Scientist: The target is protein adenylyltransferase: MELEKILETIRRIKPTLEKRYKVKSLALFGSYVRGEQKKTSDVDILVEFSEDADLFDLIALEEFLTEKLGIKVDVVPKNALRSELRESVFREAIKV

The starting antibody Fv, with its heavy chain (HC) and light chain (LC) each numbered sequentially, is: VH: QVQLVQSGAEVKKPGSSVKVSCKASGYIFIGYYLHWVRQAPGQGLEWMGEIFPYRDRTDYNQRFKGRVTITADESTSTAYMELSSLRSEDTAVYYCARARDFFTHIIDIWGQGTLVTVSS VL: DIVMTQTPLSLSVTPGQPASISCRSSQSLLYDDDNTLLHWYLQKPGQSPQLLIYEVSKRASGVPDRFSGSGSGTDFTLKISRVEAEDVGVYYCMQDLEIPDTFGQGTKLEIK

Here is the predicted structure of the unmutated complex.
Amino acid sequence: MELEKILETIRRIKPTLEKRYKVKSLALFGSYVRGEQKKTSDVDILVEFSEDADLFDLIALEEFLTEKLGIKVDVVPKNALRSELRESVFREAIKV
Amino acid sequence: QVQLVQSGAEVKKPGSSVKVSCKASGYIFIGYYLHWVRQAPGQGLEWMGEIFPYRDRTDYNQRFKGRVTITADESTSTAYMELSSLRSEDTAVYYCARARDFFTHIIDIWGQGTLVTVSS
Amino acid sequence: DIVMTQTPLSLSVTPGQPASISCRSSQSLLYDDDNTLLHWYLQKPGQSPQLLIYEVSKRASGVPDRFSGSGSGTDFTLKISRVEAEDVGVYYCMQDLEIPDTFGQGTKLEIK
Repeated sequence: MELEKILETIRRIKPTLEKRYKVKSLALFGSYVRGEQKKTSDVDILVEFSEDADLFDLIALEEFLTEKLGIKVDVVPKNALRSELRESVFREAIKV
Repeated sequence: QVQLVQSGAEVKKPGSSVKVSCKASGYIFIGYYLHWVRQAPGQGLEWMGEIFPYRDRTDYNQRFKGRVTITADESTSTAYMELSSLRSEDTAVYYCARARDFFTHIIDIWGQGTLVTVSS
Repeated sequence: DIVMTQTPLSLSVTPGQPASISCRSSQSLLYDDDNTLLHWYLQKPGQSPQLLIYEVSKRASGVPDRFSGSGSGTDFTLKISRVEAEDVGVYYCMQDLEIPDTFGQGTKLEIK
């Protein structure tokens, strides 16, 4: 699945992500954005959650996105990202 | 009622390894970063590394690269820190500690500490 | 590594008097527009460390309001408005902006 198709799919379901999965914002980063993905590559998604989100929300979001894309999704909460990686991730990230 | 209970004190010879356990209870184990921090006698605190058990994702202080391995067993809610090729300067109290929040690295809840003594 | 430098390394304070501990980082600890990743810990004699102040100025649960933190960028201060006997121990500043997490050398607080 190509980057544009991934973005289109996520944009279509974004209202559901916001309403049911406590998503405030999200962006793609990683190998799919850089065009370096392999068949086994996860889709990396940076997510800002609402303040009341917990681990269950992260797991549920990952499962939902994996099902919709047919590719394993790795959700990274924005606040878990350490500063030495943060600049490169933010530079390449594509907001959805 | 969040608790981190560590294994007991150990005496080790130089060149050997030690594996300290940290049993977690009272919270969702896989949802929080868990850290290892050590303190040599009369000295300050030194961060060794962390694990996010849901991902089995580890990051280490490069000072210990190649000597420290951090693991987690979800089925027992227990984390482990193994330090190999022990030297006398590895004599310290070893703490495990849990992050304050699901999505941050802020160290908050500490275990009671485990004294590891390395002597010939 | 980000170097954390505390001053003074030792304090002796008469009960009821204020105390102030400084912490300086080798680089800015600003994470984003609102968050600076500087934290303070207290290690009482014979105990594990405990979180006192997080993100510069936020008091951890159960921490008395006589403890306050301030600062920005690279310069930070922990203040105790009225020192009590239970405040004895070693105070550490810490950053978790970059791996590895690093602590200051510690400031030992004693009662005169």

Colleague: Every structure and binding outcome here is a model's prediction, not a measurement.

Scientist: Does HC Y54N strengthen or weaken the complex with the target?

Colleague: It is predicted to weaken it, so the start remains the running best. HC Tyr54, in CDR-H2, lies against Leu55, Leu58 and Ile59 on a target helix and hydrogen-bonds to target Glu62. The asparagine candidate has no reliable pose, but a small polar side chain probably cannot cover that hydrophobic patch.

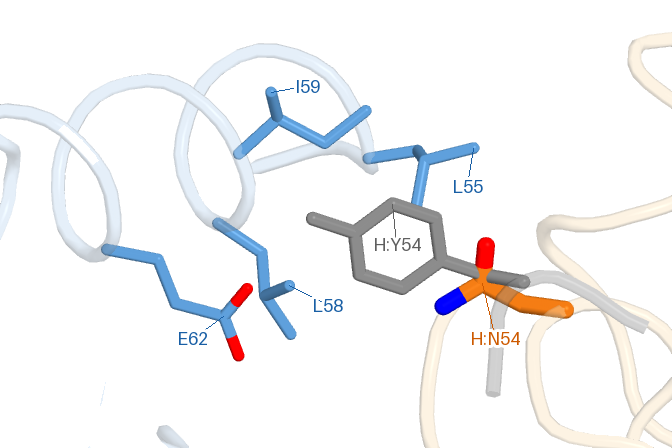
HC Y54N is shown with target Leu55, Leu58, Ile59 and Glu62, the old side chain in gray, the new in orange and target residues in blue. In every panel, a dashed line is a polar contact in that particular model; a bond that most other predictions lack is treated as absent in the text.

Scientist: If we introduce HC R57T, should we expect the binder to improve?

Colleague: Yes, improvement is expected, and this becomes the running best. In CDR-H2, HC Arg57 only grazes target Leu85, and threonine makes no lasting contact. Elsewhere, HC Phe102 gains packing against target Leu58, though the contacts offer no clear explanation.

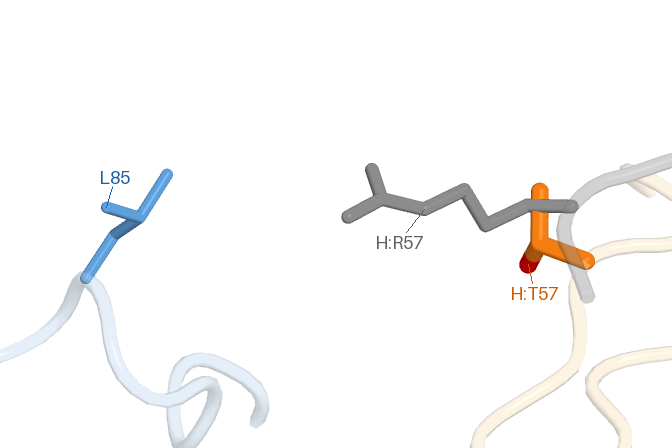
HC R57T is shown with target Leu85.

Scientist: Is LC I99Q likely to hurt the interaction?

Colleague: No, predicted binding stays about the same, and the swap is not kept. Both side chains rest against target Arg82 from CDR-L3. HC Phe103 trades target Phe49 for Leu55 and Leu58, while HC Phe102 loses Leu58, with no evident net effect.

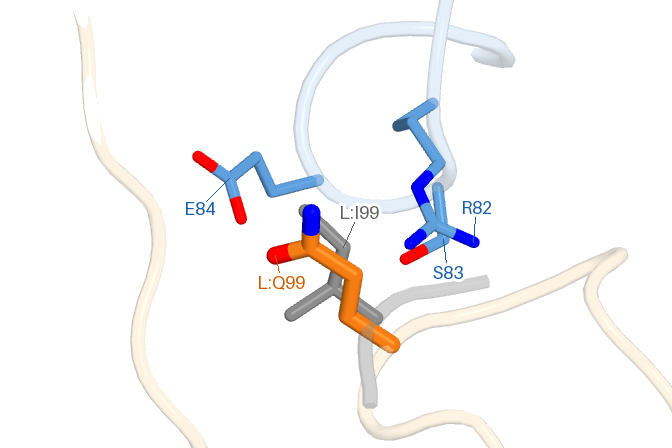
LC I99Q is shown with target Arg82, Ser83 and Glu84.

Scientist: Would the LC I99V candidate outcompete the running best?

Colleague: Plausibly not; they are modelled as evenly matched, so isoleucine stays. The smaller valine still meets target Arg82 and adds packing and a backbone hydrogen bond to target Ser83, while HC Phe102 loses target Leu58.

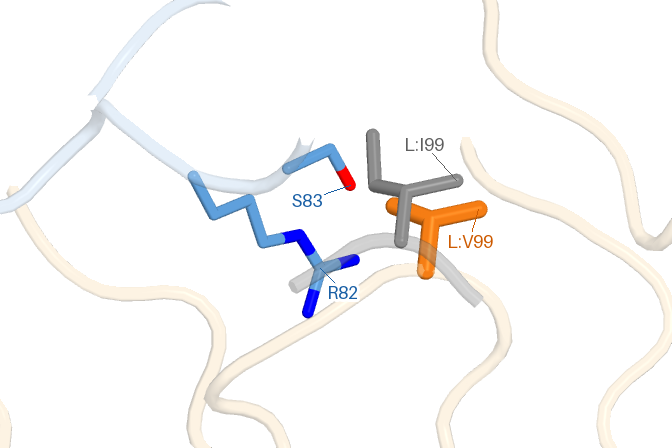
LC I99V is shown with target Arg82 and Ser83.

Scientist: Does LC I99L strengthen or weaken the complex?

Colleague: Neither, in the prediction, and the running best stands. Leucine lies against target Arg82 as isoleucine does. Since glutamine and valine do too, this contact seems to demand little of side-chain shape or polarity.

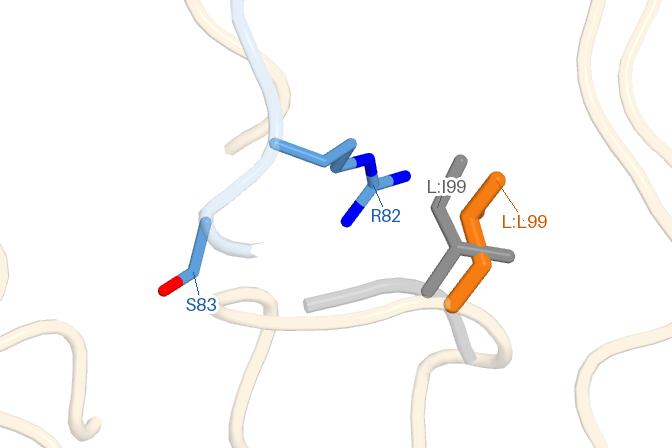
LC I99L is shown with target Arg82 and Ser83.

Scientist: If we introduce HC Y54Q/LC Y31E, should we expect an improvement?

Colleague: No, expect a steep decline, so neither is kept. The pair removes the HC Tyr54 ring from the target helix, along with LC Tyr31 in CDR-L1, which touches target Arg86 and hydrogen-bonds to the backbone of target Lys78 and Leu81. No dependable pose emerges. Losing both aromatic surfaces may be the cause, but their shares cannot be separated.

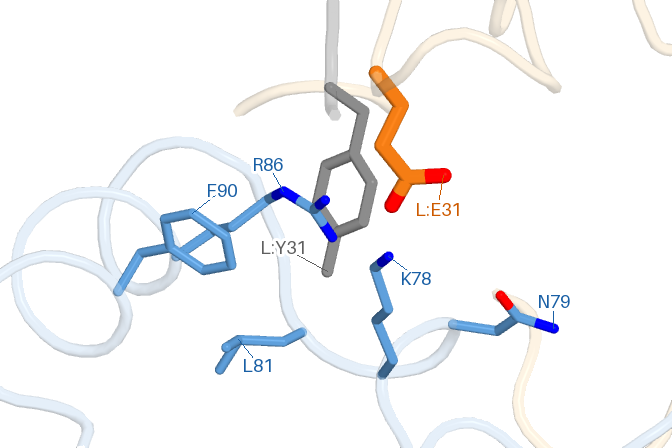
LC Y31E is shown with target Lys78, Asn79, Leu81, Arg86 and Phe90.

Scientist: Could you tell me whether LC D101Y is likely to hurt the interaction?

Colleague: Yes, it is predicted to hurt badly, so aspartate stays. LC Asp101, in CDR-L3, forms a salt bridge with Arg82 on a target loop. The tyrosine candidate cannot be placed with confidence. A bulky neutral ring removes the charge pairing and may also crowd the arginine.

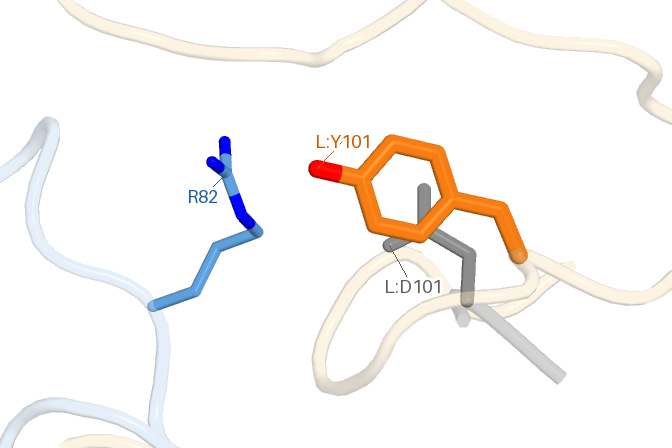
LC D101Y is shown with target Arg82.

Scientist: Would the HC H105V candidate outcompete the running best?

Colleague: No, it is predicted to lose and is set aside. HC His105, in CDR-H3, nestles against target Ala80 and Arg82, hydrogen-bonding to the arginine and the alanine's backbone. Valine keeps the packing but cannot make those bonds, which probably explains the decline. HC Phe103 also loses target Pro77, and LC Tyr31 loses its bond to target Leu81 while gaining contact with Asn79.

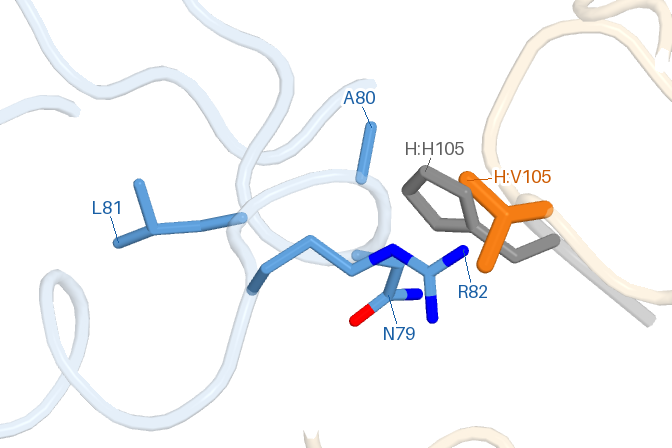
HC H105V is shown with target Asn79, Ala80, Leu81 and Arg82.

Scientist: Does HC Y54I strengthen or weaken the complex?

Colleague: It weakens the modelled complex, so tyrosine stays. Where the ring spans target Leu55, Leu58 and Ile59, isoleucine reaches only Leu55. Taken with the asparagine result, this suggests that the patch needs a broad side chain and that hydrophobicity alone is not enough.

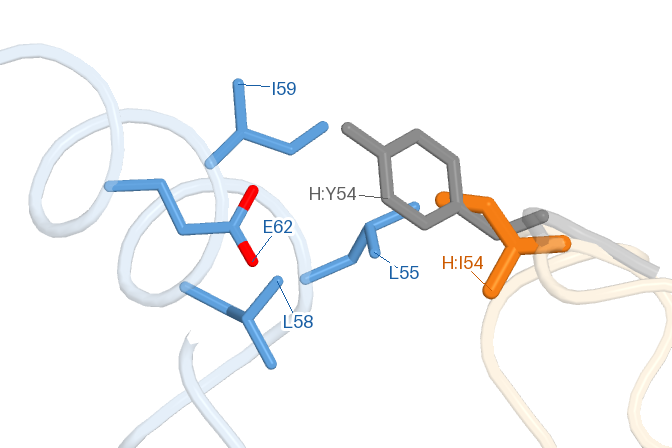
HC Y54I is shown with target Leu55, Leu58, Ile59 and Glu62.

Scientist: Should we expect HC R55W/H105E to improve the binder?

Colleague: No, a large decline is expected, and both are dropped. HC Arg55, in CDR-H2, forms salt bridges with target Glu62 and Asp74 and hydrogen-bonds to the backbone of target Val75. Tryptophan lacks its charge, while glutamate replaces the histidine that bonds to target Ala80 and Arg82. The new pose is uncertain, and either swap or both could be responsible.

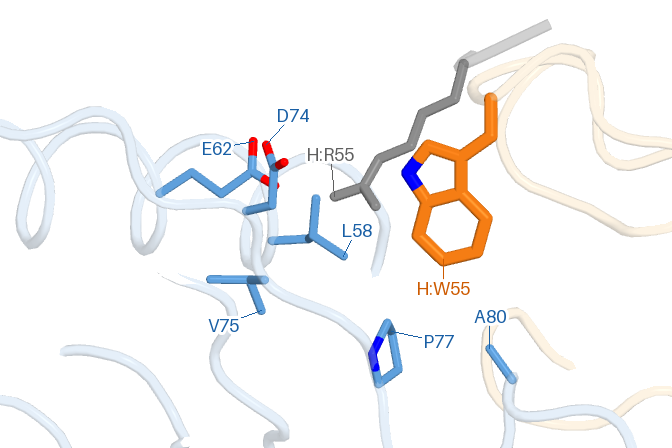
HC R55W is shown with target Leu58, Glu62, Asp74, Val75, Pro77 and Ala80.

Scientist: Is HC Y33V likely to hurt the interaction?

Colleague: Yes, predicted binding falls, and the running best is unchanged. HC Tyr33, in CDR-H1, leans on target Ala80, whereas valine holds no steady contact. It is probably too short to reach so small a partner.

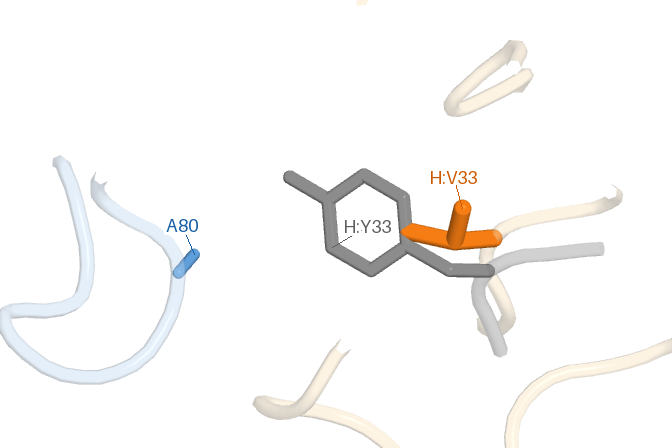
HC Y33V is shown with target Ala80.

Scientist: Would the HC F102Y/F103S candidate outcompete the running best?

Colleague: No, it is expected to lose, so this CDR-H3 pair is left behind. HC Tyr102 keeps the contacts with target Asp54, Leu55 and Leu58 and adds Ala53. HC Ser103 retains the backbone-to-backbone hydrogen bond with target Ala80 but loses the ring's packing against target Phe49, Ala53 and Pro77. That loss is a plausible cause, although neither swap is isolated.

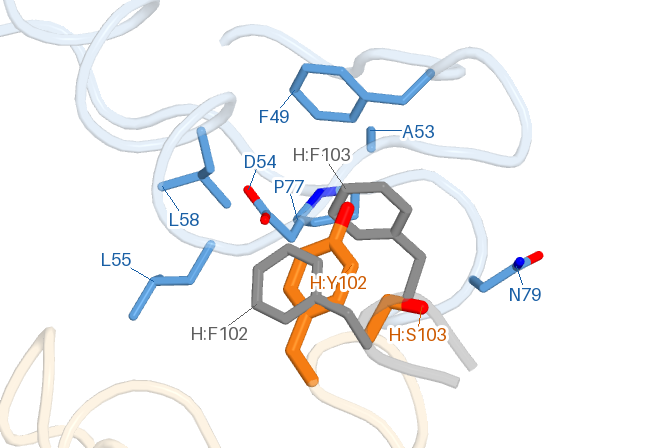
HC F102Y/F103S is shown with target Phe49, Ala53, Asp54, Leu55, Leu58, Pro77 and Asn79.

Scientist: Does LC Y31F/Y54S strengthen or weaken the complex?

Colleague: It strengthens the predicted complex, and both swaps join the running best. Without the hydroxyl, LC Phe31 gives up the hydrogen bonds to the target backbone, but its packing extends from target Arg86 to Lys78 and Phe90. Framework position LC 54 has no stable target contact before or after. HC Phe103 picks up target Leu55 and Leu58, while HC Tyr54 and Phe102 release Leu58. Broader nonpolar packing may help, but neither swap can be credited alone.

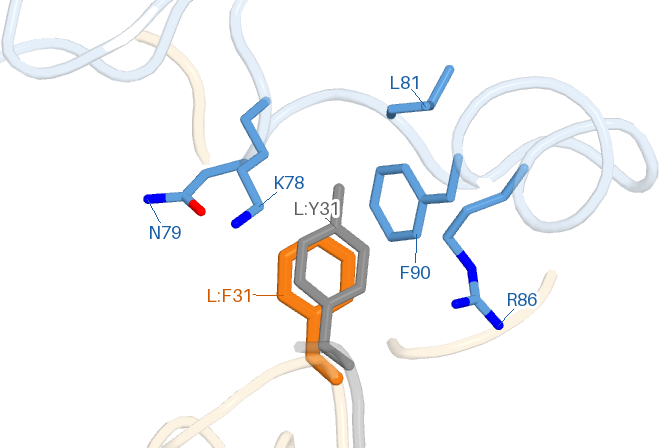
LC Y31F is shown with target Lys78, Asn79, Leu81, Arg86 and Phe90.

Scientist: If we introduce HC F102P, should we expect the binder to improve?

Colleague: Yes, improvement is expected, and this is the new running best. Proline keeps the contact with target Asp54 but loses target Leu55, as does HC Phe103. Those losses do not explain a gain. Proline restricts the backbone, so it might hold CDR-H3 in a suitable shape.

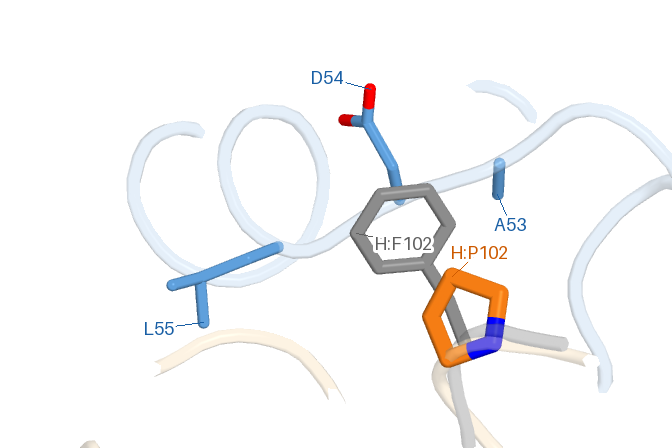
HC F102P is shown with target Ala53, Asp54 and Leu55.

Scientist: Could you tell me whether HC T104N is likely to hurt the interaction?

Colleague: No, the computed interaction is about the same, and threonine stays. Both small polar residues merely brush target Asn79 from CDR-H3, so there seems little to gain or lose.

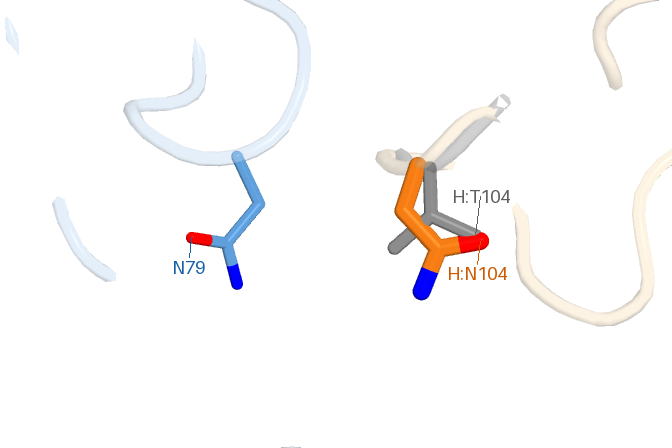
HC T104N is shown with target Asn79.

Scientist: Would the HC F103Y candidate outcompete the running best?

Colleague: No, it is predicted to lose by a wide margin and is not kept. HC Phe103 sits among target Phe49, Ala53, Asp54, Leu58 and Pro77. Tyrosine keeps the backbone bond with target Ala80 and adds hydrogen bonds to the backbone of Asp54 and Leu55, but loses Phe49 and Ala53. Elsewhere, LC Leu97 gains a backbone hydrogen bond to target Arg86, and LC Phe31 loses target Asn79. The hydroxyl probably unseats the ring in this largely nonpolar pocket, costing more than the new bonds repay.

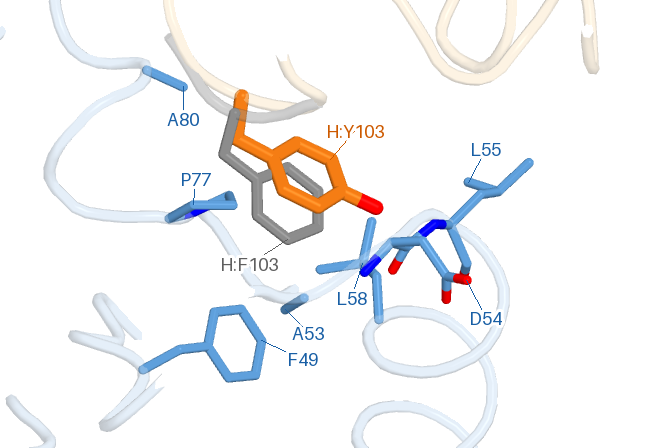
HC F103Y is shown with target Phe49, Ala53, Asp54, Leu55, Leu58, Pro77 and Ala80.

Scientist: Which candidate is best overall?

Colleague: The one carrying HC R57T/F102P and LC Y31F/Y54S. It is predicted to bind far better than the start, with a confidently modelled interface: VH: QVQLVQSGAEVKKPGSSVKVSCKASGYIFIGYYLHWVRQAPGQGLEWMGEIFPYRDTTDYNQRFKGRVTITADESTSTAYMELSSLRSEDTAVYYCARARDPFTHIIDIWGQGTLVTVSS VL: DIVMTQTPLSLSVTPGQPASISCRSSQSLLFDDDNTLLHWYLQKPGQSPQLLISEVSKRASGVPDRFSGSGSGTDFTLKISRVEAEDVGVYYCMQDLEIPDTFGQGTKLEIK

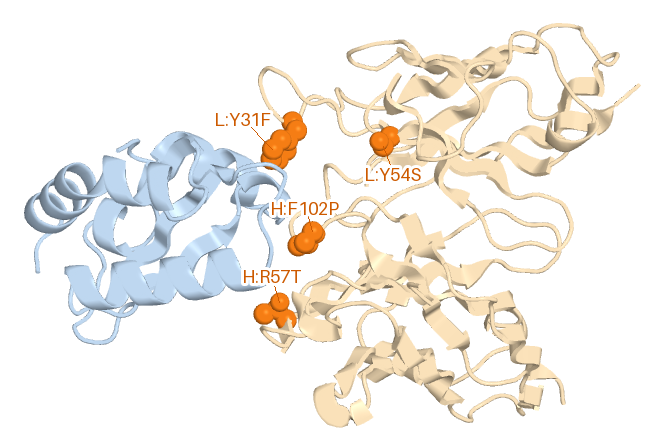
The whole final complex is shown with the target pale blue, the binder pale orange and the side chains that differ from the start as orange spheres.

Scientist: What does this target want from a binder?

Colleague: The predictions favor aromatic rings on its nonpolar surfaces: HC Phe103 in the pocket around target Phe49 and Pro77, HC Tyr54 across target Leu55 and Ile59, and HC Tyr33 on target Ala80. LC Phe31 near target Phe90 is favored too, though only seen together with LC Ser54.

They also favor matched polar partners. Target Arg82 takes salt bridges from LC Asp101 and the unvaried HC Glu50, plus a hydrogen bond from HC His105. Target Glu62 and Asp74 pair with the positive HC Arg55. Proline at HC 102 and threonine at HC 57 are preferred despite little or no contact, while LC 99 and HC 104 tolerate the swaps tried.

The predictions argue against shrinking the rings at HC 33, 54 or 103, removing the partners of target Arg82, or adding a hydroxyl at HC 103, even though it brings extra hydrogen bonds.